The target is the BRCT domain of DNA ligase from Protochlamydia amoebophila.

Target sequence: FTNHAFQGKIFVLTGSLEHYTRQSAASLIKERGGKVSDSVSRKTNYVVAGAEPGSKLDKARTLGIPVLNEKEFISLCH

Starting antibody Fv, with each chain numbered sequentially: VH: EVTLKESGPALVKPTQTLTLTCTFSGFSLDTDNIGVGWIRQPPGKALEWLANIWHDDDKFYNPSLKNRLTISKDTSKNQVVLTMTNMDPVDTATYYCARSGSYLFSVWGQGTMVTVSS VL: DIQMTQSPSSLSASVGDRVTITCLASEDINGLLAWYQQKPGKAPKLLIYAAYNLQSGVPSRFSGSGSGTDYTLTISSLQPEDFATYYCQQGDWSSSTFGGGTKVEIK

Structure prediction before any mutation:
Amino acid sequence: FTNHAFQGKIFVLTGSLEHYTRQSAASLIKERGGKVSDSVSRKTNYVVAGAEPGSKLDKARTLGIPVLNEKEFISLCH
Amino acid sequence: EVTLKESGPALVKPTQTLTLTCTFSGFSLDTDNIGVGWIRQPPGKALEWLANIWHDDDKFYNPSLKNRLTISKDTSKNQVVLTMTNMDPVDTATYYCARSGSYLFSVWGQGTMVTVSS
Amino acid sequence: DIQMTQSPSSLSASVGDRVTITCLASEDINGLLAWYQQKPGKAPKLLIYAAYNLQSGVPSRFSGSGSGTDYTLTISSLQPEDFATYYCQQGDWSSSTFGGGTKVEIK
């Protein structure tokens, strides 16, 4: 879509989404100028959490990183 | 359990340098992706952020005070040190250290009151 | 520099009242907003992070809302232990700015 919506934004994906694979969710992010990282850091802008999220969710909460569920993530994509 | 405690002098004369130490436990500034920040509060006034130091030794300062501030860490002692030069009576405040997340301060020390007067 | 304008600076309320406190940022802060409670002589305590998320142990009568530049802290039914000063705060990993505070007093 509008294609720079995530310019300069770093995402971490964790857990299993209902309607997207990790690869397809990562593609949505990259198509919009975003980056996907394997680890949560102070520079992470969003964590997208599906079912059974692991330690990445705990780290996001400790750092205060916004955590999005699938619906919220897709809403940001539009 | 995460705890932080500030230590340093309660009284400082104008022009002197203030050195404050934050001693913490329950996390590591060596192996955890985390930071420690300093915030002050003059009596009856709002909170003011001073500085942050991160596990990777990256450092950030309040721009209005950066020429007066130095922050450092000693990870072997679980300590962070803040130095503030050229103290003035307007710098009288309670000084807090806190565990810093991406933008927030999740756990705070009890604070230490520093009075700057002749 | 982002300025945070917090209002009101003080308010009086009774136990059971619904209280709202607002925080306006000078530019879009993308929901990266925290709320703190501070009682006299004590350190601030984190209540809400990422505009909406309650910190562990915070009662459900506290809630956050807002987006962009406009954010609100709501206490749905004020309790005796809620009389305190509240601060909003925004930042990123490199800087931080607090609001001026809102003192909530017993009526």

All structures and binding changes here are computed predictions, not measurements.

## Mutant 1

What does heavy Ser102Pro do in CDR-H3?

It underperforms the starting design in silico. Serine rests against target Arg42, hydrogen-bonds to its backbone, and makes a backbone-to-backbone hydrogen bond with target Leu63. The mutant cannot be placed reliably, but proline has neither a hydroxyl nor a backbone NH, so lost hydrogen bonding is a plausible cause.

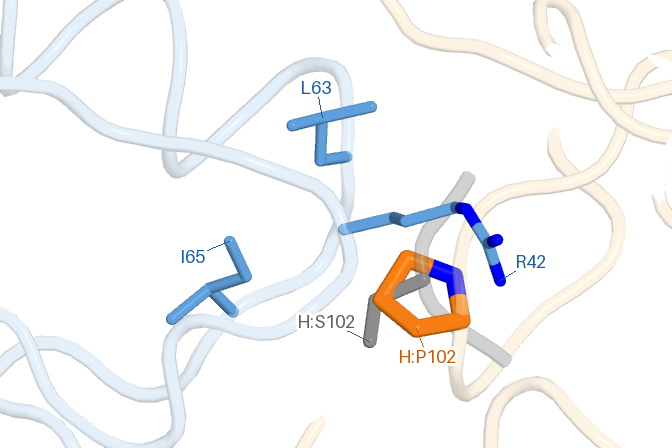
Heavy Ser102Pro near target Arg42, Leu63 and Ile65, with the old side chain gray, the new one orange and target residues blue. The close-ups each come from a single predicted structure, whose polar contacts are dashed; some don't hold up in repeat predictions, and the text doesn't count them.

## Mutant 2

How does light Trp93Gln fare in CDR-L3?

Predicted binding is weaker than at the start. Tryptophan lies against target Arg42 and Lys43, whose long side chains suit a broad aromatic ring. Glutamine probably cannot supply that surface, though its position is uncertain.

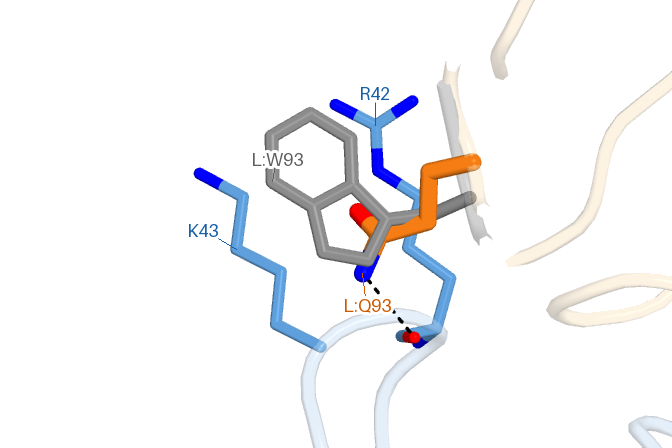
Light Trp93Gln beside target Arg42 and Lys43.

## Mutant 3

What follows from combining heavy Trp54Tyr, Gly101Ala and Tyr103Ile?

This mutant is predicted to bind more weakly than the start. Originally, heavy Trp54 contacts target Arg42, heavy Gly101 grazes target Thr62 and Leu63, and heavy Tyr103 covers target Gly64 and hydrogen-bonds to its backbone. With no dependable new structure, the loss cannot be assigned to any one mutation.

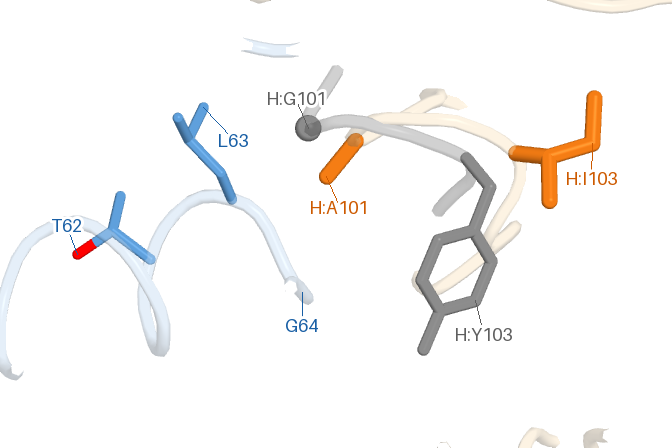
Heavy Gly101Ala and Tyr103Ile with target Thr62, Leu63 and Gly64.

## Mutant 4

How does heavy Ser102Ile compare with the start?

It underperforms in silico, and its binding geometry is unresolved. Isoleucine keeps the backbone NH that proline lacks, so that group alone is not enough. A small, polar side chain may fit best beside target Arg42 and Leu63.

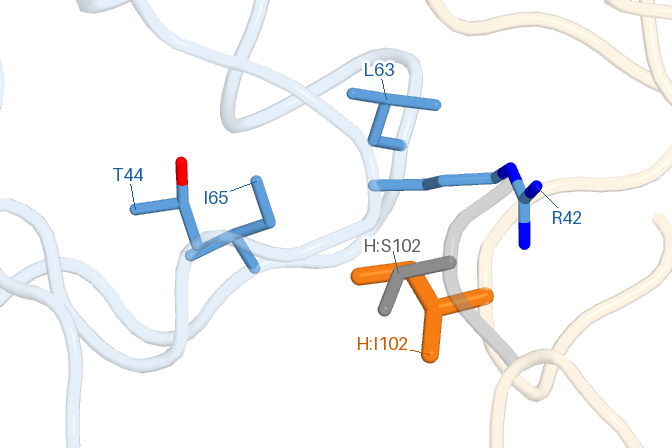
Heavy Ser102Ile among target Arg42, Thr44, Leu63 and Ile65.

## Mutant 5

What is the effect of heavy His55Trp in CDR-H2?

Predicted binding is weaker than for the starting design. Histidine only brushes target Arg42, and tryptophan has no trustworthy placement, so the contacts leave this result unexplained.

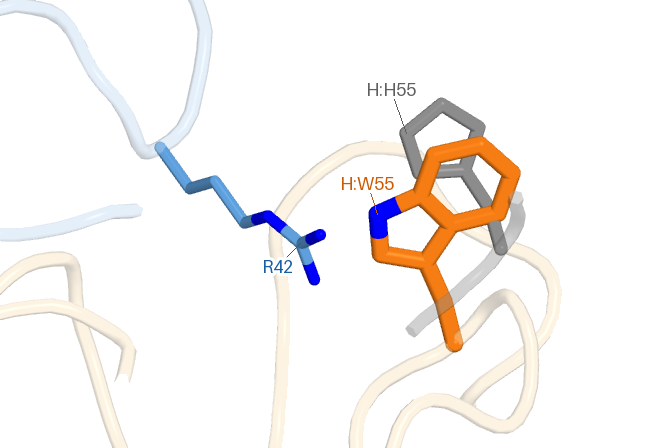
Heavy His55Trp near target Arg42.

## Mutant 6

Does heavy Gly101Phe change predicted binding?

Yes, the mutant is predicted to bind more weakly than the start. Glycine scarcely reaches target Thr62 and Leu63. A large, rigid ring might crowd this spot or reshape CDR-H3, but the modelled complex is too uncertain to tell.

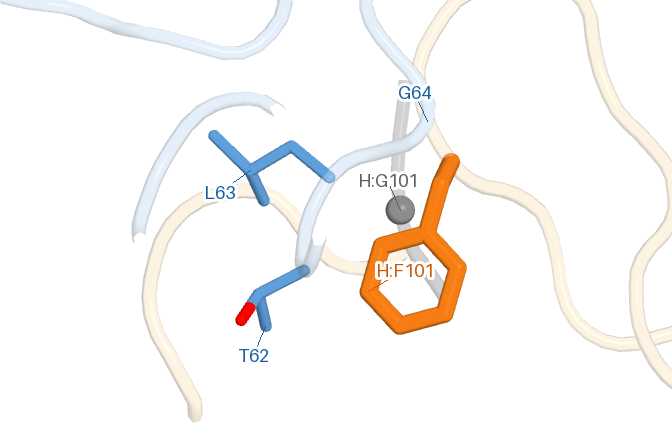
Heavy Gly101Phe with target Thr62, Leu63 and Gly64.

## Mutant 7

What happens with heavy Asn33Leu in CDR-H1?

The mutant underperforms the start in silico. Asparagine sits against target Ser41, while leucine's contacts cannot be established. The side chains are similar in size, which suggests that polarity matters beside this target loop.

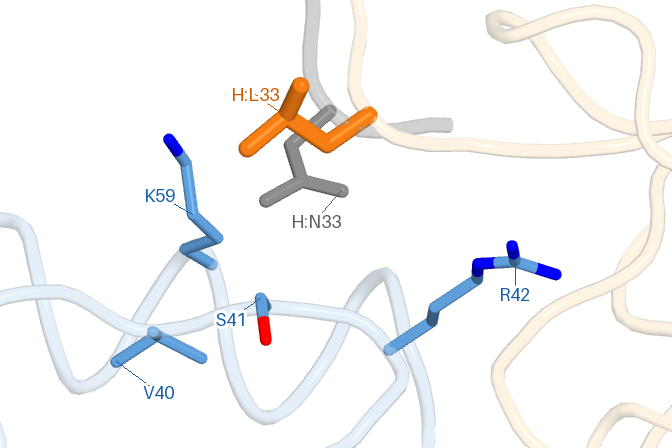
Heavy Asn33Leu near target Val40, Ser41, Arg42 and Lys59.

## Mutant 8

How do heavy Trp54Glu, heavy Asp56Ser and light Ala50Leu fare together?

Predicted binding is weaker, so the start remains the best design so far. The heavy mutations remove a ring that rests on target Arg42 and a carboxylate that forms a salt bridge with it. Light Ala50 only skims target Gly64 and Pro66. No reliable arrangement emerges for the mutant, and any of the changes could be responsible.

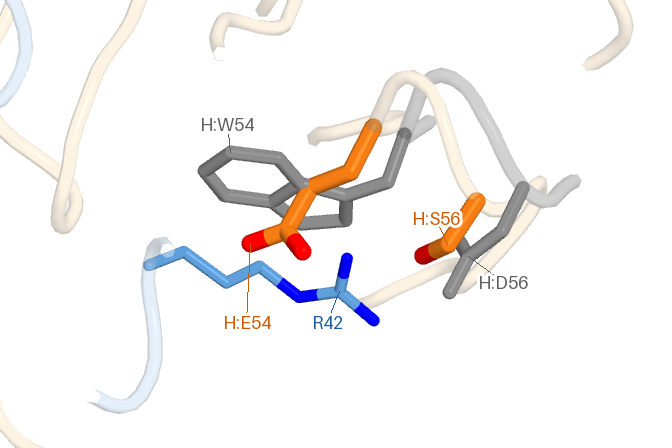
Heavy Trp54Glu and Asp56Ser beside target Arg42, laid onto the starting design's pose.

## Mutant 9

What comes of heavy Asn33Asp with light Leu32Arg and Tyr52Arg?

The mutant is predicted to bind far more tightly than the start, and all three mutations carry forward. Heavy Asp33 keeps the contact with target Ser41 and now also meets Arg42, Lys59 and Leu63. It forms salt bridges with target Arg42 and Lys59 and hydrogen-bonds to the Arg42 backbone.

Light Arg32 retains leucine's contact with target Pro66 and adds a hydrogen bond to the backbone of target Thr44. Where light Tyr52 had no steady partner, arginine hydrogen-bonds to the backbone of target Val67 and forms a salt bridge with target Glu72.

Elsewhere, heavy Ser102 trades its backbone hydrogen bond with target Leu63 for packing, heavy Leu104 also meets Leu63, and light Asn30 reaches target Lys9. Matching charges on separate target patches probably helps, although no single mutation can take the credit.

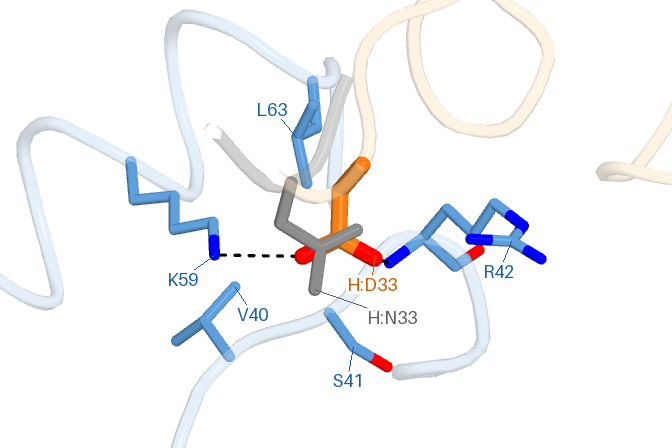
Heavy Asn33Asp with target Val40, Ser41, Arg42, Lys59 and Leu63.

## Mutant 10

On this new background, what does heavy Gly101Leu do?

It outperforms mutant 9 in silico and is kept. Glycine hardly reaches target Leu63, whereas leucine packs against it. Heavy Ser102 shifts its hydrogen bond from the backbone of target Arg42 to that of Leu63 and stops packing on Leu63, while heavy Asp33 stops packing on target Lys59.

The new hydrophobic contact probably outweighs these losses. Leucine may fit where phenylalanine's ring does not, though the two are tested on different backgrounds.

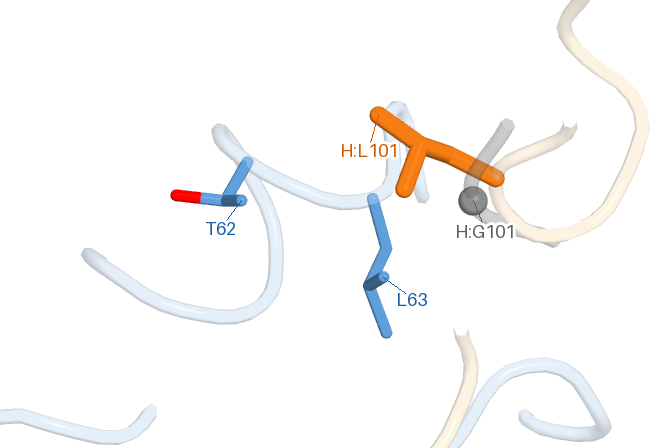
Heavy Gly101Leu beside target Thr62 and Leu63.

## Mutant 11

How does the design respond to heavy Tyr103Asn?

Predicted binding is weaker than for mutant 10. Tyrosine covers target Gly64 and hydrogen-bonds to its backbone, but asparagine makes only glancing contact. Heavy Ser102 also switches its hydrogen bond from target Leu63 back to Arg42. Glycine leaves the target backbone exposed, and asparagine seems too short to take advantage of it.

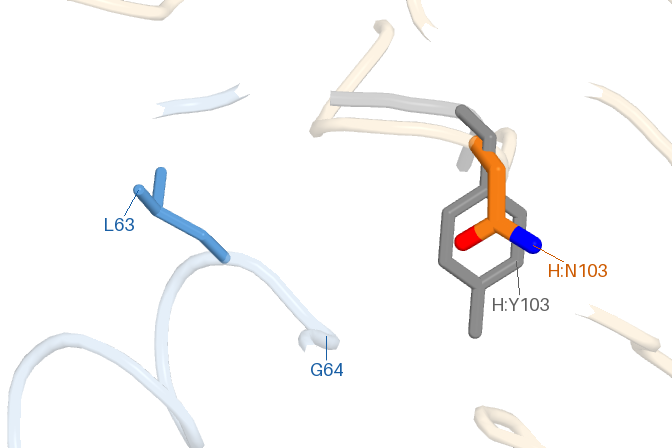
Heavy Tyr103Asn near target Leu63 and Gly64.

## Mutant 12

What if heavy Trp54Leu and Ser102Pro accompany light Gly31Asp?

The combination underperforms mutant 10 by a wide margin in silico. Heavy Leu54 still contacts target Arg42. Heavy Pro102 touches target Arg42, Leu63 and Ile65 but lacks serine's hydrogen bond to the Leu63 backbone. Light Asp31 settles against target Pro66, which glycine only grazes, while light Arg52 loses its bonds to target Val67 and Glu72. The added packing apparently cannot repay the lost polar interactions, but the blame cannot be divided among the mutations.

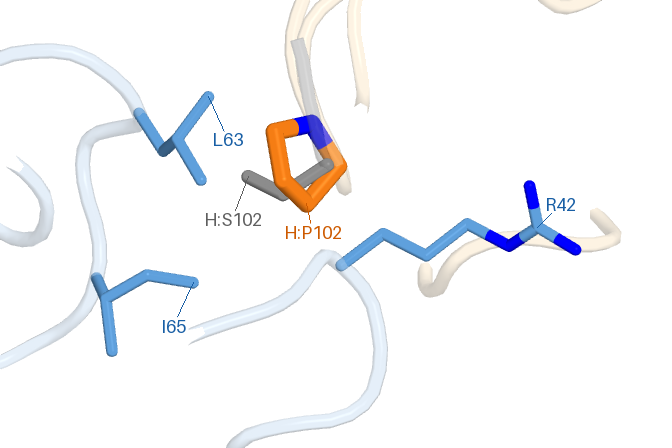
Heavy Ser102Pro with target Arg42, Leu63 and Ile65.

## Mutant 13

What does light Ala50Leu do on its own in CDR-L2?

The mutant is predicted to bind far more weakly than mutant 10. Alanine now rests on target Pro66, and leucine extends to Gly64 and Ile65 as well. However, heavy Tyr103 loses its hydrogen bond to target Gly64, light Tyr49 loses its packing there, and light Arg52 loses its hydrogen bond to target Val67. The extra bulk seems to displace its neighbours.

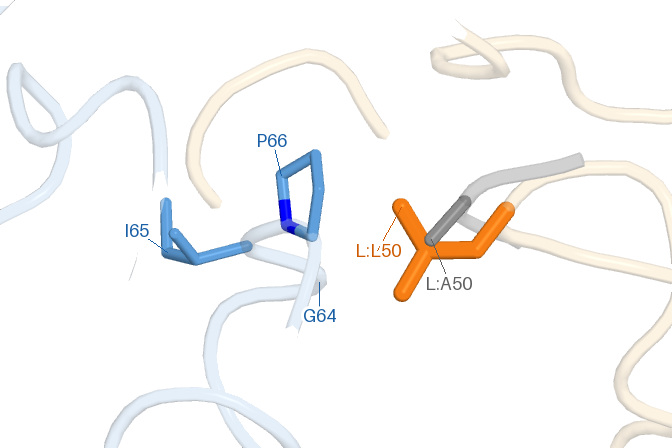
Light Ala50Leu against target Gly64, Ile65 and Pro66.

## Mutant 14

How does heavy Trp54Tyr fare alone?

It underperforms mutant 10 in silico. Tyrosine lies against target Arg42 as tryptophan does, but the salt bridge from heavy Asp33 to that arginine disappears. The larger ring may help hold the arginine where the aspartate can reach it.

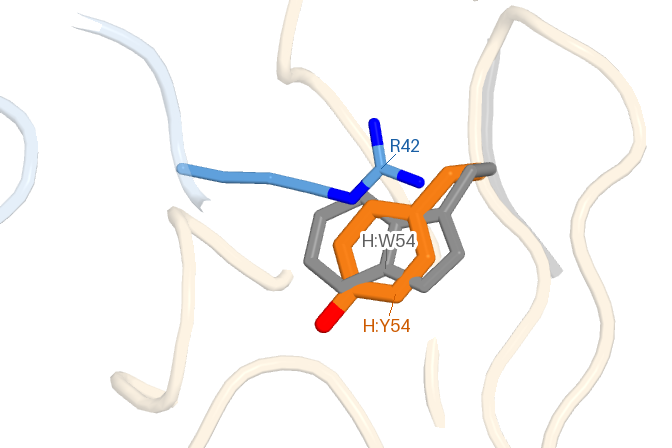
Heavy Trp54Tyr beside target Arg42.

## Mutant 15

What results from heavy Ser102Tyr with light Arg32Tyr and Tyr49Glu?

Predicted binding is far weaker than for mutant 10. In that design, heavy Ser102 touches target Arg42 and hydrogen-bonds to the Leu63 backbone, light Arg32 engages target Thr44 and Pro66, and light Tyr49, a framework residue, rests on target Gly64. The mutations put all of this at risk, but without a credible structure their separate effects remain unknown.

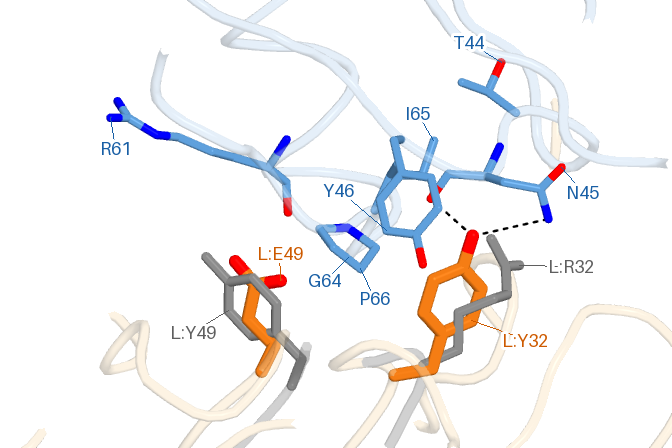
Light Arg32Tyr and Tyr49Glu near target Thr44, Arg61, Gly64 and Pro66.

## Mutant 16

What is the effect of light Gly31Leu in CDR-L1?

Predicted binding is stronger than for mutant 10, making this the best design so far. Leucine turns glycine's marginal contact with target Pro66 into packing, with no contacts lost elsewhere. Proline's nonpolar ring is a natural partner for leucine, which probably explains the gain. Aspartate also reaches it in mutant 12, but the accompanying mutations prevent a direct comparison.

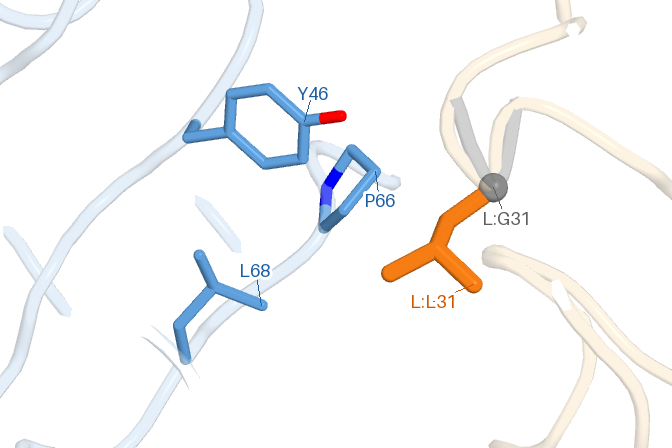
Light Gly31Leu with target Tyr46, Pro66 and Leu68.

## Mutant 17

How does light Ala50Glu compare with the best design so far?

It is predicted to bind far more weakly. Like leucine at this position, glutamate spreads beyond target Pro66 onto Gly64 and Ile65. Heavy Tyr103 loses its packing and hydrogen bond at target Gly64, and light Arg52 loses its hydrogen bond to target Val67. Similar damage from nonpolar and charged replacements points to size as the likely problem.

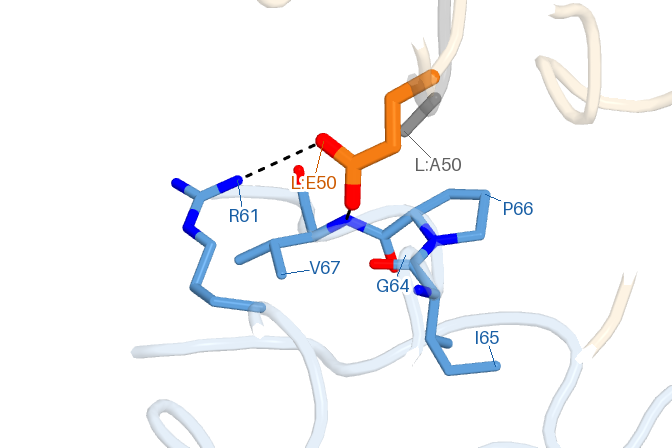
Light Ala50Glu among target Arg61, Gly64, Ile65, Pro66 and Val67.

## Mutant 18

What happens with heavy Asp33Phe?

In silico, it greatly underperforms mutant 16. Phenylalanine packs against target Lys59 and Leu63, but gives up aspartate's salt bridges to Arg42 and Lys59, its hydrogen bond to the Arg42 backbone, and its packing on Ser41 and Arg42. Together with heavy Asn33Leu, this suggests that the basic patch prefers a polar, ideally acidic, partner.

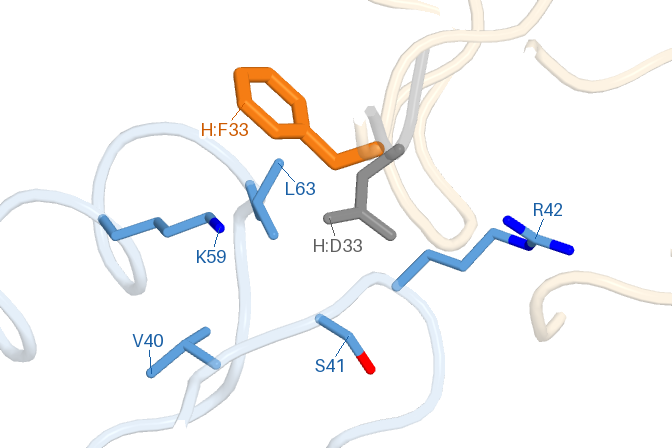
Heavy Asp33Phe near target Val40, Ser41, Arg42, Lys59 and Leu63.

## What the predictions favor

Mutant 16 is the best design overall, with a confidently modelled interface and far stronger predicted binding than the start. It carries heavy Asn33Asp and Gly101Leu, and light Gly31Leu, Leu32Arg and Tyr52Arg.

Its sequence: VH: EVTLKESGPALVKPTQTLTLTCTFSGFSLDTDDIGVGWIRQPPGKALEWLANIWHDDDKFYNPSLKNRLTISKDTSKNQVVLTMTNMDPVDTATYYCARSLSYLFSVWGQGTMVTVSS VL: DIQMTQSPSSLSASVGDRVTITCLASEDINLRLAWYQQKPGKAPKLLIYAARNLQSGVPSRFSGSGSGTDYTLTISSLQPEDFATYYCQQGDWSSSTFGGGTKVEIK

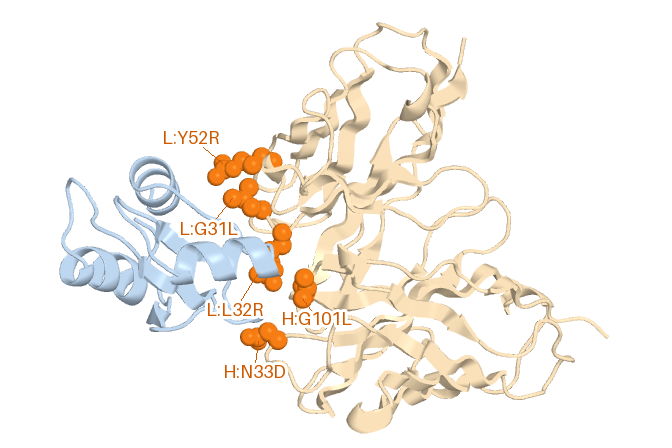
The whole final complex, with the target pale blue, the binder pale orange and side chains that differ from the start as orange spheres.

Around target Arg42, the predictions favor acidic side chains and broad aromatic rings. Heavy Asp33 and Asp56 form salt bridges with it, and Asp33 also pairs with target Lys59. Heavy Trp54 and light Trp93 supply the packing.

Along target Leu63 to Pro66, they favor closely fitted packing and hydrogen bonds to the backbone. Heavy Leu101 and the small, polar heavy Ser102 meet target Leu63, heavy Tyr103 and light Tyr49 cover target Gly64, and light Leu31 and Ala50 rest on target Pro66. Long, basic side chains appear to suit the flanks: light Arg32 reaches the backbone of target Arg42 and Thr44, and light Arg52 engages target Val67 and Glu72. Light Asn30 adds contact with target Lys9 and a hydrogen bond to target Tyr46.

The predictions argue against hydrophobic residues at heavy 33, smaller side chains at heavy 54, heavy 103 or light 93, tryptophan at heavy 55, phenylalanine at heavy 101, and proline or bulk at heavy 102. They strongly favor keeping light 50 small, since added contact there comes at the expense of its neighbours' hydrogen bonds.